Target, acyl carrier protein: MTAAPFTLDDLKRVLLEGSGAPEGVDLDAADVPDTEFEQLGYDSLALLETASRIEREYGIELDESVVGDATTPRAFVAAVAAHAA

Starting minibinder: SSPDDEKRIKENLKIFPELIKELEDKIKDPKTKKKKAKFLKKIKKELIERVKKFKKEPDPDKGETLVRFVRRILQ

Folding the sequences together gives this model.
């Protein structure tokens, strides 16, 4: 699948548009892609909202398992890319 | 806020307890796998906290988005 690749930059943008950056968190910091969402201050419902925004913007369907299983931004992006394939 | 917002907020407030009950029922359902039930328990806890925040600072767009996504999980 090559129509609309989903990247870490795309995830950061969507997170900012929905929940915003949690207090004291720089989403551009080098360790963020491998930091767990819970440590960044995002709960499961924030991630579900983010998944919903991605579905609407990119025209794809995501299983809620993406949120339950993909605990870091890098893992989340990989899971989204796998569903788009 | 506006009268339209007040109507939407009242609808959200009516739906949230229904969603919590549906989550509880699905968590108790023997067909629900253990990993899924653990996830649903986390969702229920988070929903309860967000409902408390919603009652303090209602935002009908956030409330309706929350309702829509929890309903999808329950399908």
């Amino acid at each position: 699948m090559t129509a609309a690749p989903f990247t870490l930059d795309d995830l950061k943008r969507v997170l900012l548009e929905g929940s915003g950056a949690p207090e004291g968190v720089d989403l551009d910091a080098a360790d963020v892609p491998d930091t767990e969402f819970e440590q960044l201050g995002y709960d499961s419902l924030a991630l579900l909202e983010t998944a919903s925004r991605i579905e609407r913007e990119y025209g794809i369907e995501l299983d809620e398992s993406v949120v339950g299983d993909a605990t870091t931004p890098r893992a989340f992006v990989a899971a989204v890319a796998a569903h788009a394939a | 806020s506006s009268p339209d917002d007040e109507k939407r907020i009242k609808e959200n407030l009516k739906i949230f307890p229904e969603l919590i009950k549906e989550l509880e029922d699905k968590i108790k359902d023997p067909k629900t796998k253990k990993k899924k039930a653990k996830f649903l328990k986390k969702i229920k806890k988070e929903l309860i906290e967000r409902v408390k925040k919603f009652k303090k600072e209602p935002d009908p767009d956030k409330g309706e988005t929350l309702v829509r996504f929890v309903r999808r999980i329950l399908q």

All structures and binding outcomes here were estimated by computation, and none was measured.

## Candidate 1: K36R

K36R came out about level with the starting design in the prediction. On binder helix 2, lysine and arginine each formed a salt bridge with target E64, so either positive side chain seemed adequate. The start remained the running best.

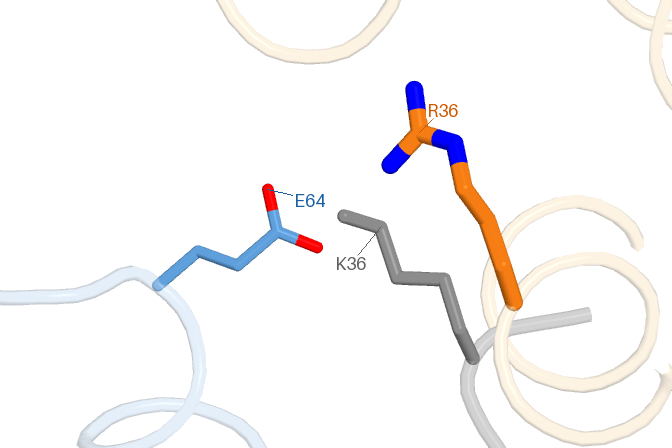
K36R with target E64, showing the old side chain in gray, the new in orange and the target residue in blue. Each close-up shows one of several predicted models, with close polar atoms joined by dashes; the discussion ignores those that don't recur across predictions.

## Candidate 2: K42R

K42R left predicted binding essentially unchanged and was not kept. The helix 2 lysine had only grazed target E38 and S44. Arginine made a hydrogen bond to S44, but binder T65 lost its packing against target E49, possibly cancelling the gain.

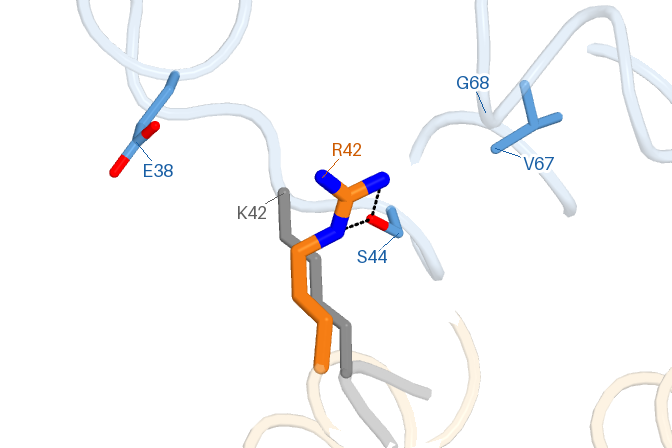
K42R with target E38, S44, V67 and G68.

## Candidate 3: K62R+R68Y

K62R+R68Y, both on helix 3, was predicted to strengthen binding and became the running best. Binder K62 had lacked a steady partner, whereas R62 brushed target E49. Binder R68 had sat near the similarly charged target R56, and the neutral Y68 lightly contacted target S52. Relief of repulsion was a plausible explanation, although neither substitution was tried alone.

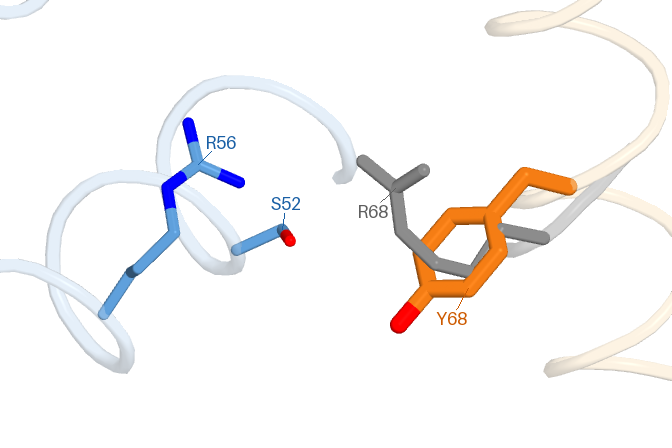
R68Y with target S52 and R56.

## Candidate 4: R62W+T65Q

By the score, R62W+T65Q roughly tied with the running best, which stayed in place. On helix 3, tryptophan found no stable contact, while glutamine skimmed target E49 as threonine had. Binder I43 gained packing against target S44, and binder F69 lost it against target L48.

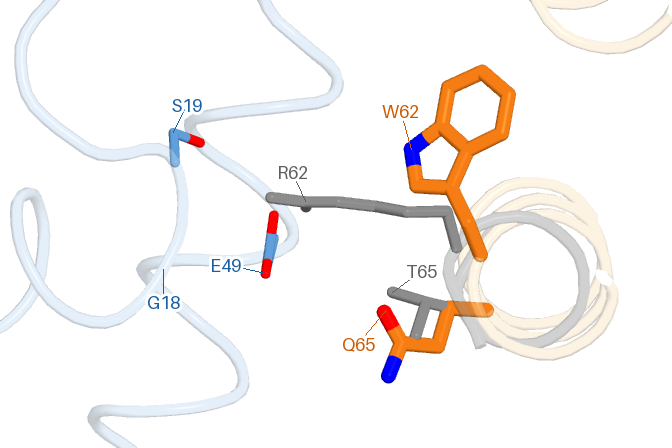
R62W+T65Q with target G18, S19 and E49.

## Candidate 5: F39Y+E46K

F39Y+E46K fell far behind in the prediction and was dropped. On helix 2, F39 had rested against target E64, V67 and G68. Binder E46 had nestled against target D43, S44 and L45, hydrogen bonding to the S44 side chain and the backbone of S44 and L45. The candidate could not be placed reliably on the target, and the pair alone did not reveal which substitution was responsible.

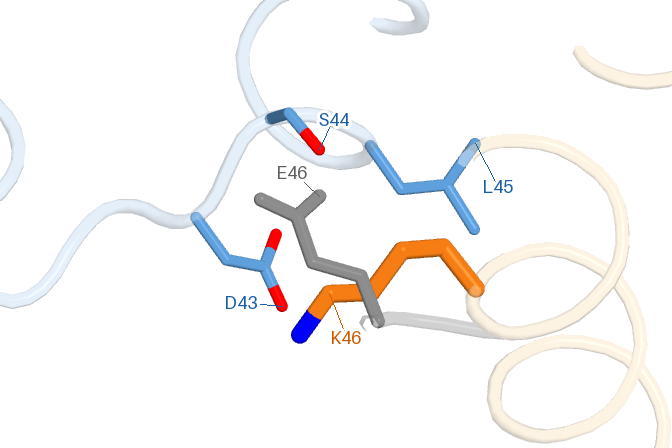
E46K with target D43, S44 and L45.

## Candidate 6: I43A

I43A was expected to reduce affinity and was set aside. The helix 2 isoleucine had packed against target L45, which alanine scarcely reached. Binder F39 also lost contact with target G68, and binder L66 with target L45. A methyl group was probably too small to cover this hydrophobic patch.

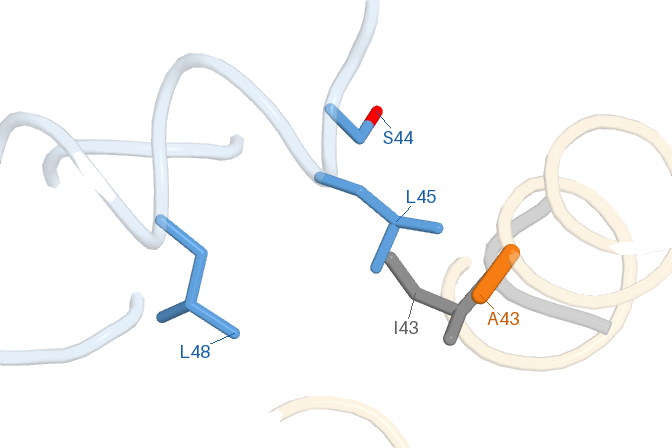
I43A with target S44, L45 and L48.

## Candidate 7: K35R+E46K

With K35R+E46K, the design was far less likely to bind, by the model, and the running best stood. On helix 2, K35 had formed a salt bridge with target D69, and E46 had hydrogen bonded to target S44 and L45. No dependable binding arrangement emerged. Suspicion fell on E46K, shared with candidate 5, though it had not been isolated.

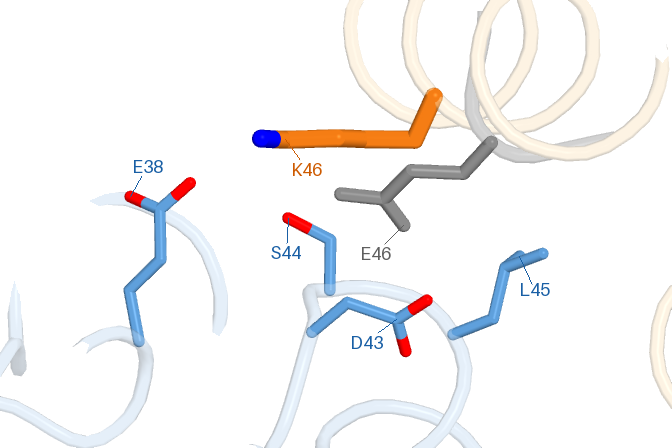
E46K with target E38, D43, S44 and L45.

## Candidate 8: I73V

I73V came out ahead in the prediction and joined K62R+R68Y in the running best. Both side chains packed from helix 3 against target L48. Valine, also branched and hydrophobic but one carbon smaller, may have fitted more easily, though the contacts did not explain the gain.

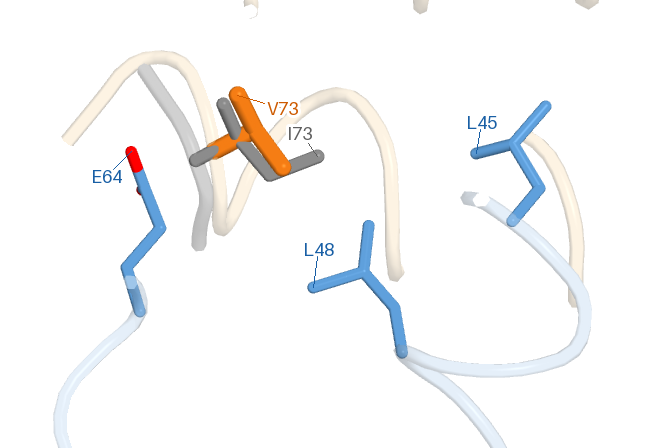
I73V with target L45, L48 and E64.

## Candidate 9: E46K

E46K alone was predicted to weaken binding greatly and was discarded. The model again found no reliable placement, so this substitution could account for candidates 5 and 7. Glutamate had bonded to the backbone of target S44 and L45 at the start of a helix, where exposed amide groups typically welcome a negative acceptor. Lysine could not fill that role, which apparently mattered more than any attraction to target D43.

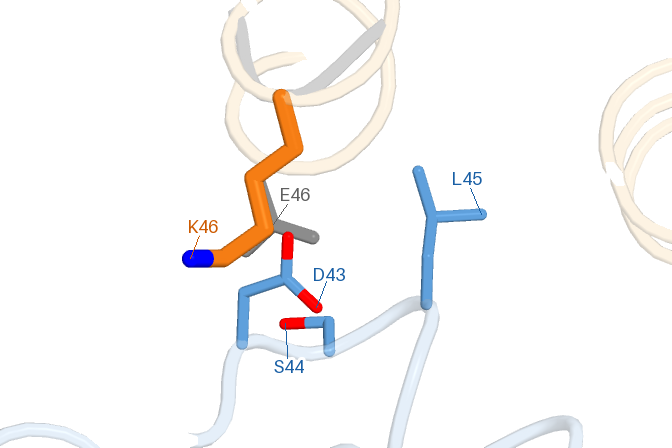
E46K laid onto the earlier design's pose, with target D43, S44 and L45.

## Candidate 10: R50K+V73Y

R50K+V73Y was inferior by the score and was not carried forward. On helix 2, lysine preserved arginine's salt bridge with target D43 and its packing against L45. On helix 3, tyrosine still lay against target L48. Binder I43 gained contact with target S44, but binder F39 lost target E64, and binder R62 came near the positive target R53. Those last two changes may have contributed.

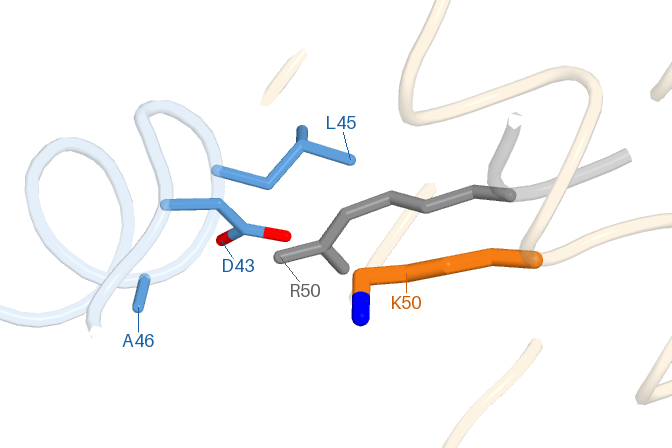
R50K with target D43, L45 and A46.

## Candidate 11: R50K

On its own, R50K was expected to reduce affinity sharply and was rejected. Lysine again retained the contacts with target D43 and L45, while binder E46 stopped packing against L45. Arginine's longer reach and broad guanidinium group may have supported this cluster, although the contact change looked small for such a loss. The milder decline of candidate 10 suggested that V73Y had not been its main problem.

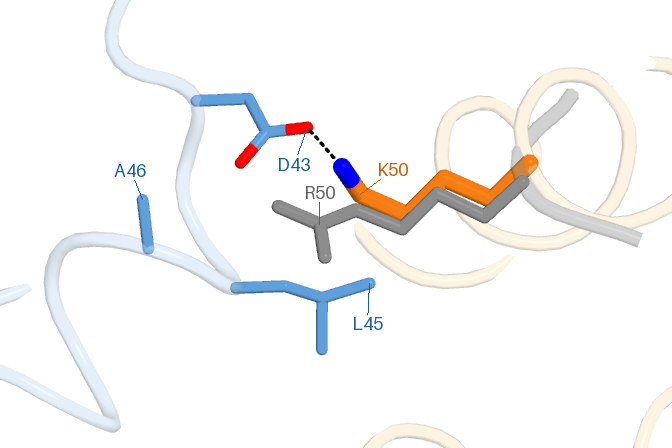
R50K with target D43, L45 and A46.

## Candidate 12: R50W

R50W finished far behind the running best in the prediction and was dropped. Tryptophan still lay against target L45 but could not form the salt bridge with D43. Binder E46 lost its hydrogen bond to the target S44 side chain, and binder F39 lost target E64. A new hydrogen bond from binder R72 to the backbone of target L62 apparently did not compensate.

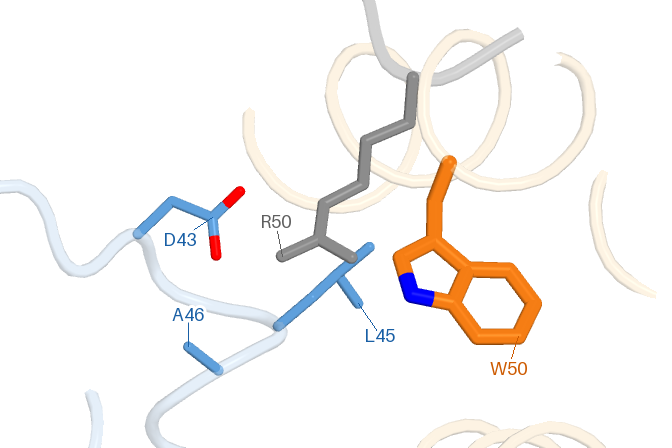
R50W with target D43, L45 and A46.

## Candidate 13: F39Y

F39Y made binding less likely, by the model, and was not kept. The helix 2 ring stayed against target E64 and G68 but lost V67, while binder I43 gained target S44. The added hydroxyl may have been hard to accommodate beside the nonpolar valine.

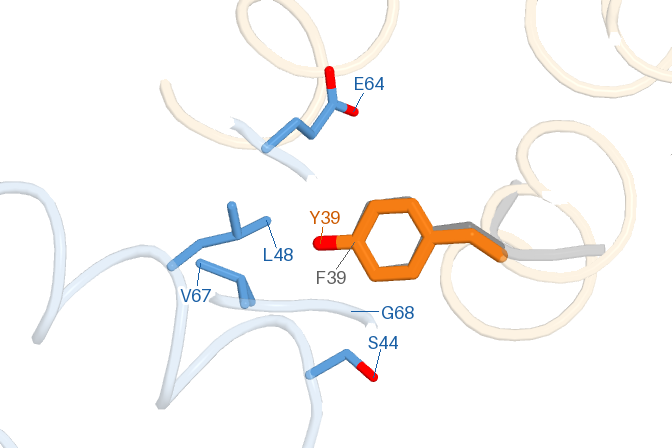
F39Y with target S44, L48, E64, V67 and G68.

## Candidate 14: I43E

By the score, I43E was far inferior, leaving the running best unchanged. Isoleucine had covered target L45, and the glutamate candidate had no trustworthy bound structure. Burying a charge against leucine on an acidic target was probably costly. Together with I43A, this pointed to a need for hydrophobic bulk.

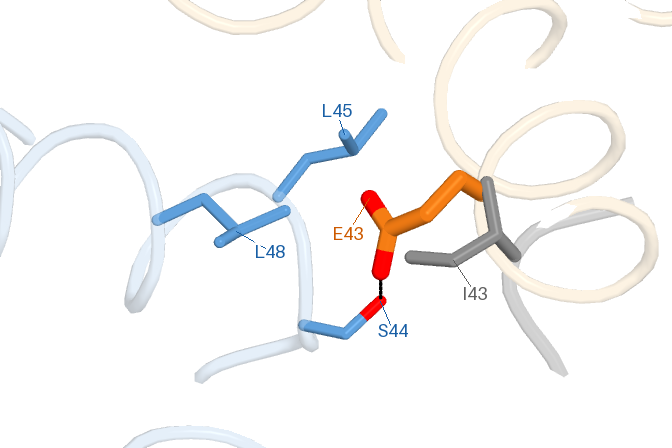
I43E with target S44, L45 and L48.

## Candidate 15: E46Y

E46Y was predicted to weaken binding severely and was discarded. Tyrosine gave up the hydrogen bonds to target S44 and L45, instead lying against L45, A46 and E49 and bonding to E49. The binder shifted: its R50 gained a salt bridge with target E49, and its R62 reached target L16 and G18. However, binder K35 and K36 lost their salt bridges, and F39 lost target E64. Glutamate thus appeared to hold helix 2 in register.

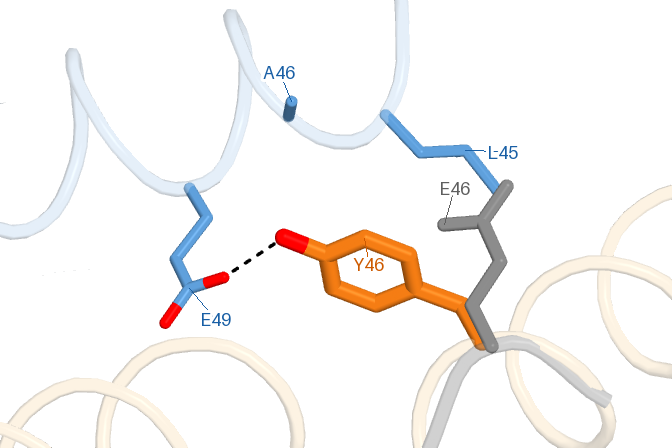
E46Y with target L45, A46 and E49, the old binder laid onto the new pose.

## Candidate 16: F69L

F69L was expected to enhance affinity and entered the running best. On helix 3, leucine kept phenylalanine's packing against target L48 and E49 but gave up S52. Binder I43 gained target S44, while binder F39 lost target G68. The smaller hydrophobic side chain may have let the helices settle more comfortably.

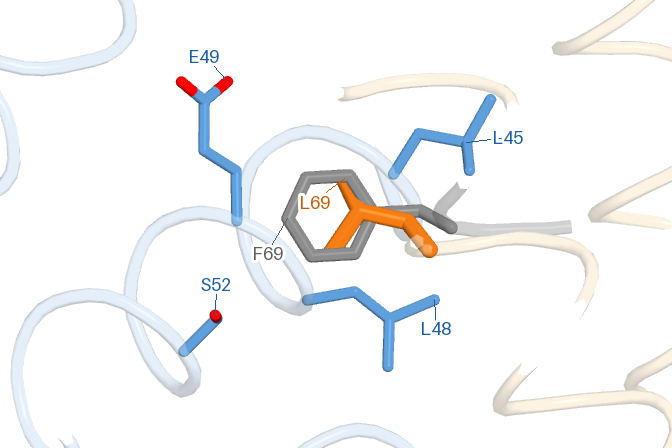
F69L with target L45, L48, E49 and S52.

## Candidate 17: A37L

A37L came out far behind in the prediction and was not adopted. Neither side chain at this helix 2 position made steady contact with the target. Binder L47 gained packing against target L45, and binder F39 lost target E64. Extra bulk might have disturbed the binder's own packing, but the contacts left the size of the loss unexplained.

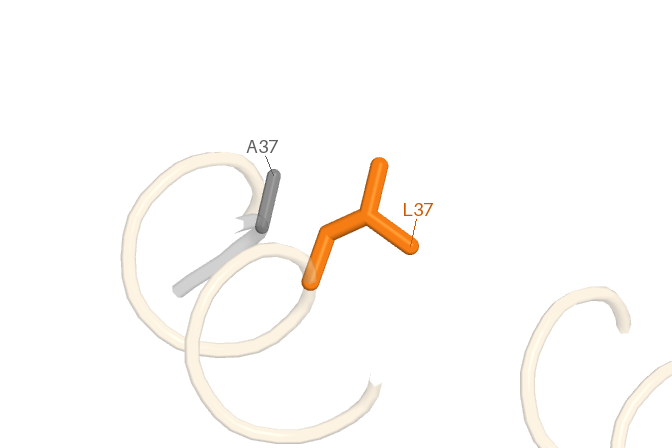
A37L, with no target residue close enough to be drawn.

## The final design

The overall best carried K62R+R68Y+F69L+I73V. It came out far ahead of the start in the prediction, with a confidently modelled interface.

Final sequence: SSPDDEKRIKENLKIFPELIKELEDKIKDPKTKKKKAKFLKKIKKELIERVKKFKKEPDPDRGETLVYLVRRVLQ

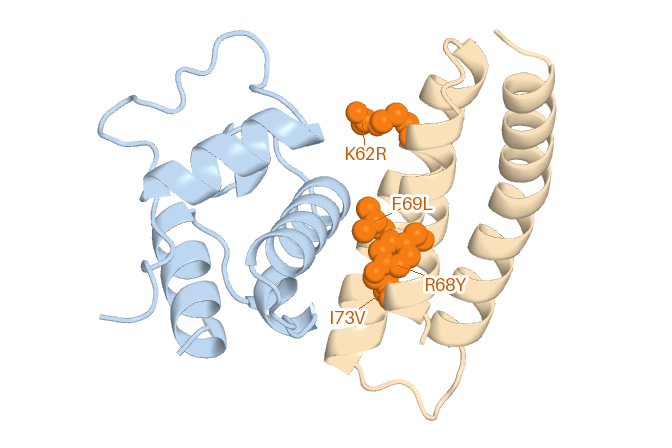
The final complex, with the target pale blue, the binder pale orange and side chains differing from the start as orange spheres.

## What the predictions favored

On binder helix 2, the predictions favored glutamate at 46, hydrogen bonding to target S44 and L45, and arginine at 50, pairing with target D43. Around them, binder I43 and L66 covered target L45, and binder F39 lay against target S44, L48, E64 and V67.

On helix 3, modest hydrophobic side chains, L69 and V73, were preferred against target L48, and binder R62 and Y68 were favored as a pair. Positive binder residues K35, K36 and R72 met the acidic target residues D69, E64 and E55, respectively, with arginine serving about as well at 36.

The predictions argued most strongly against lysine or tyrosine at binder position 46, lysine or tryptophan at 50, glutamate at 43 and leucine at 37. Alanine at 43 and tyrosine at 39 were also disfavored.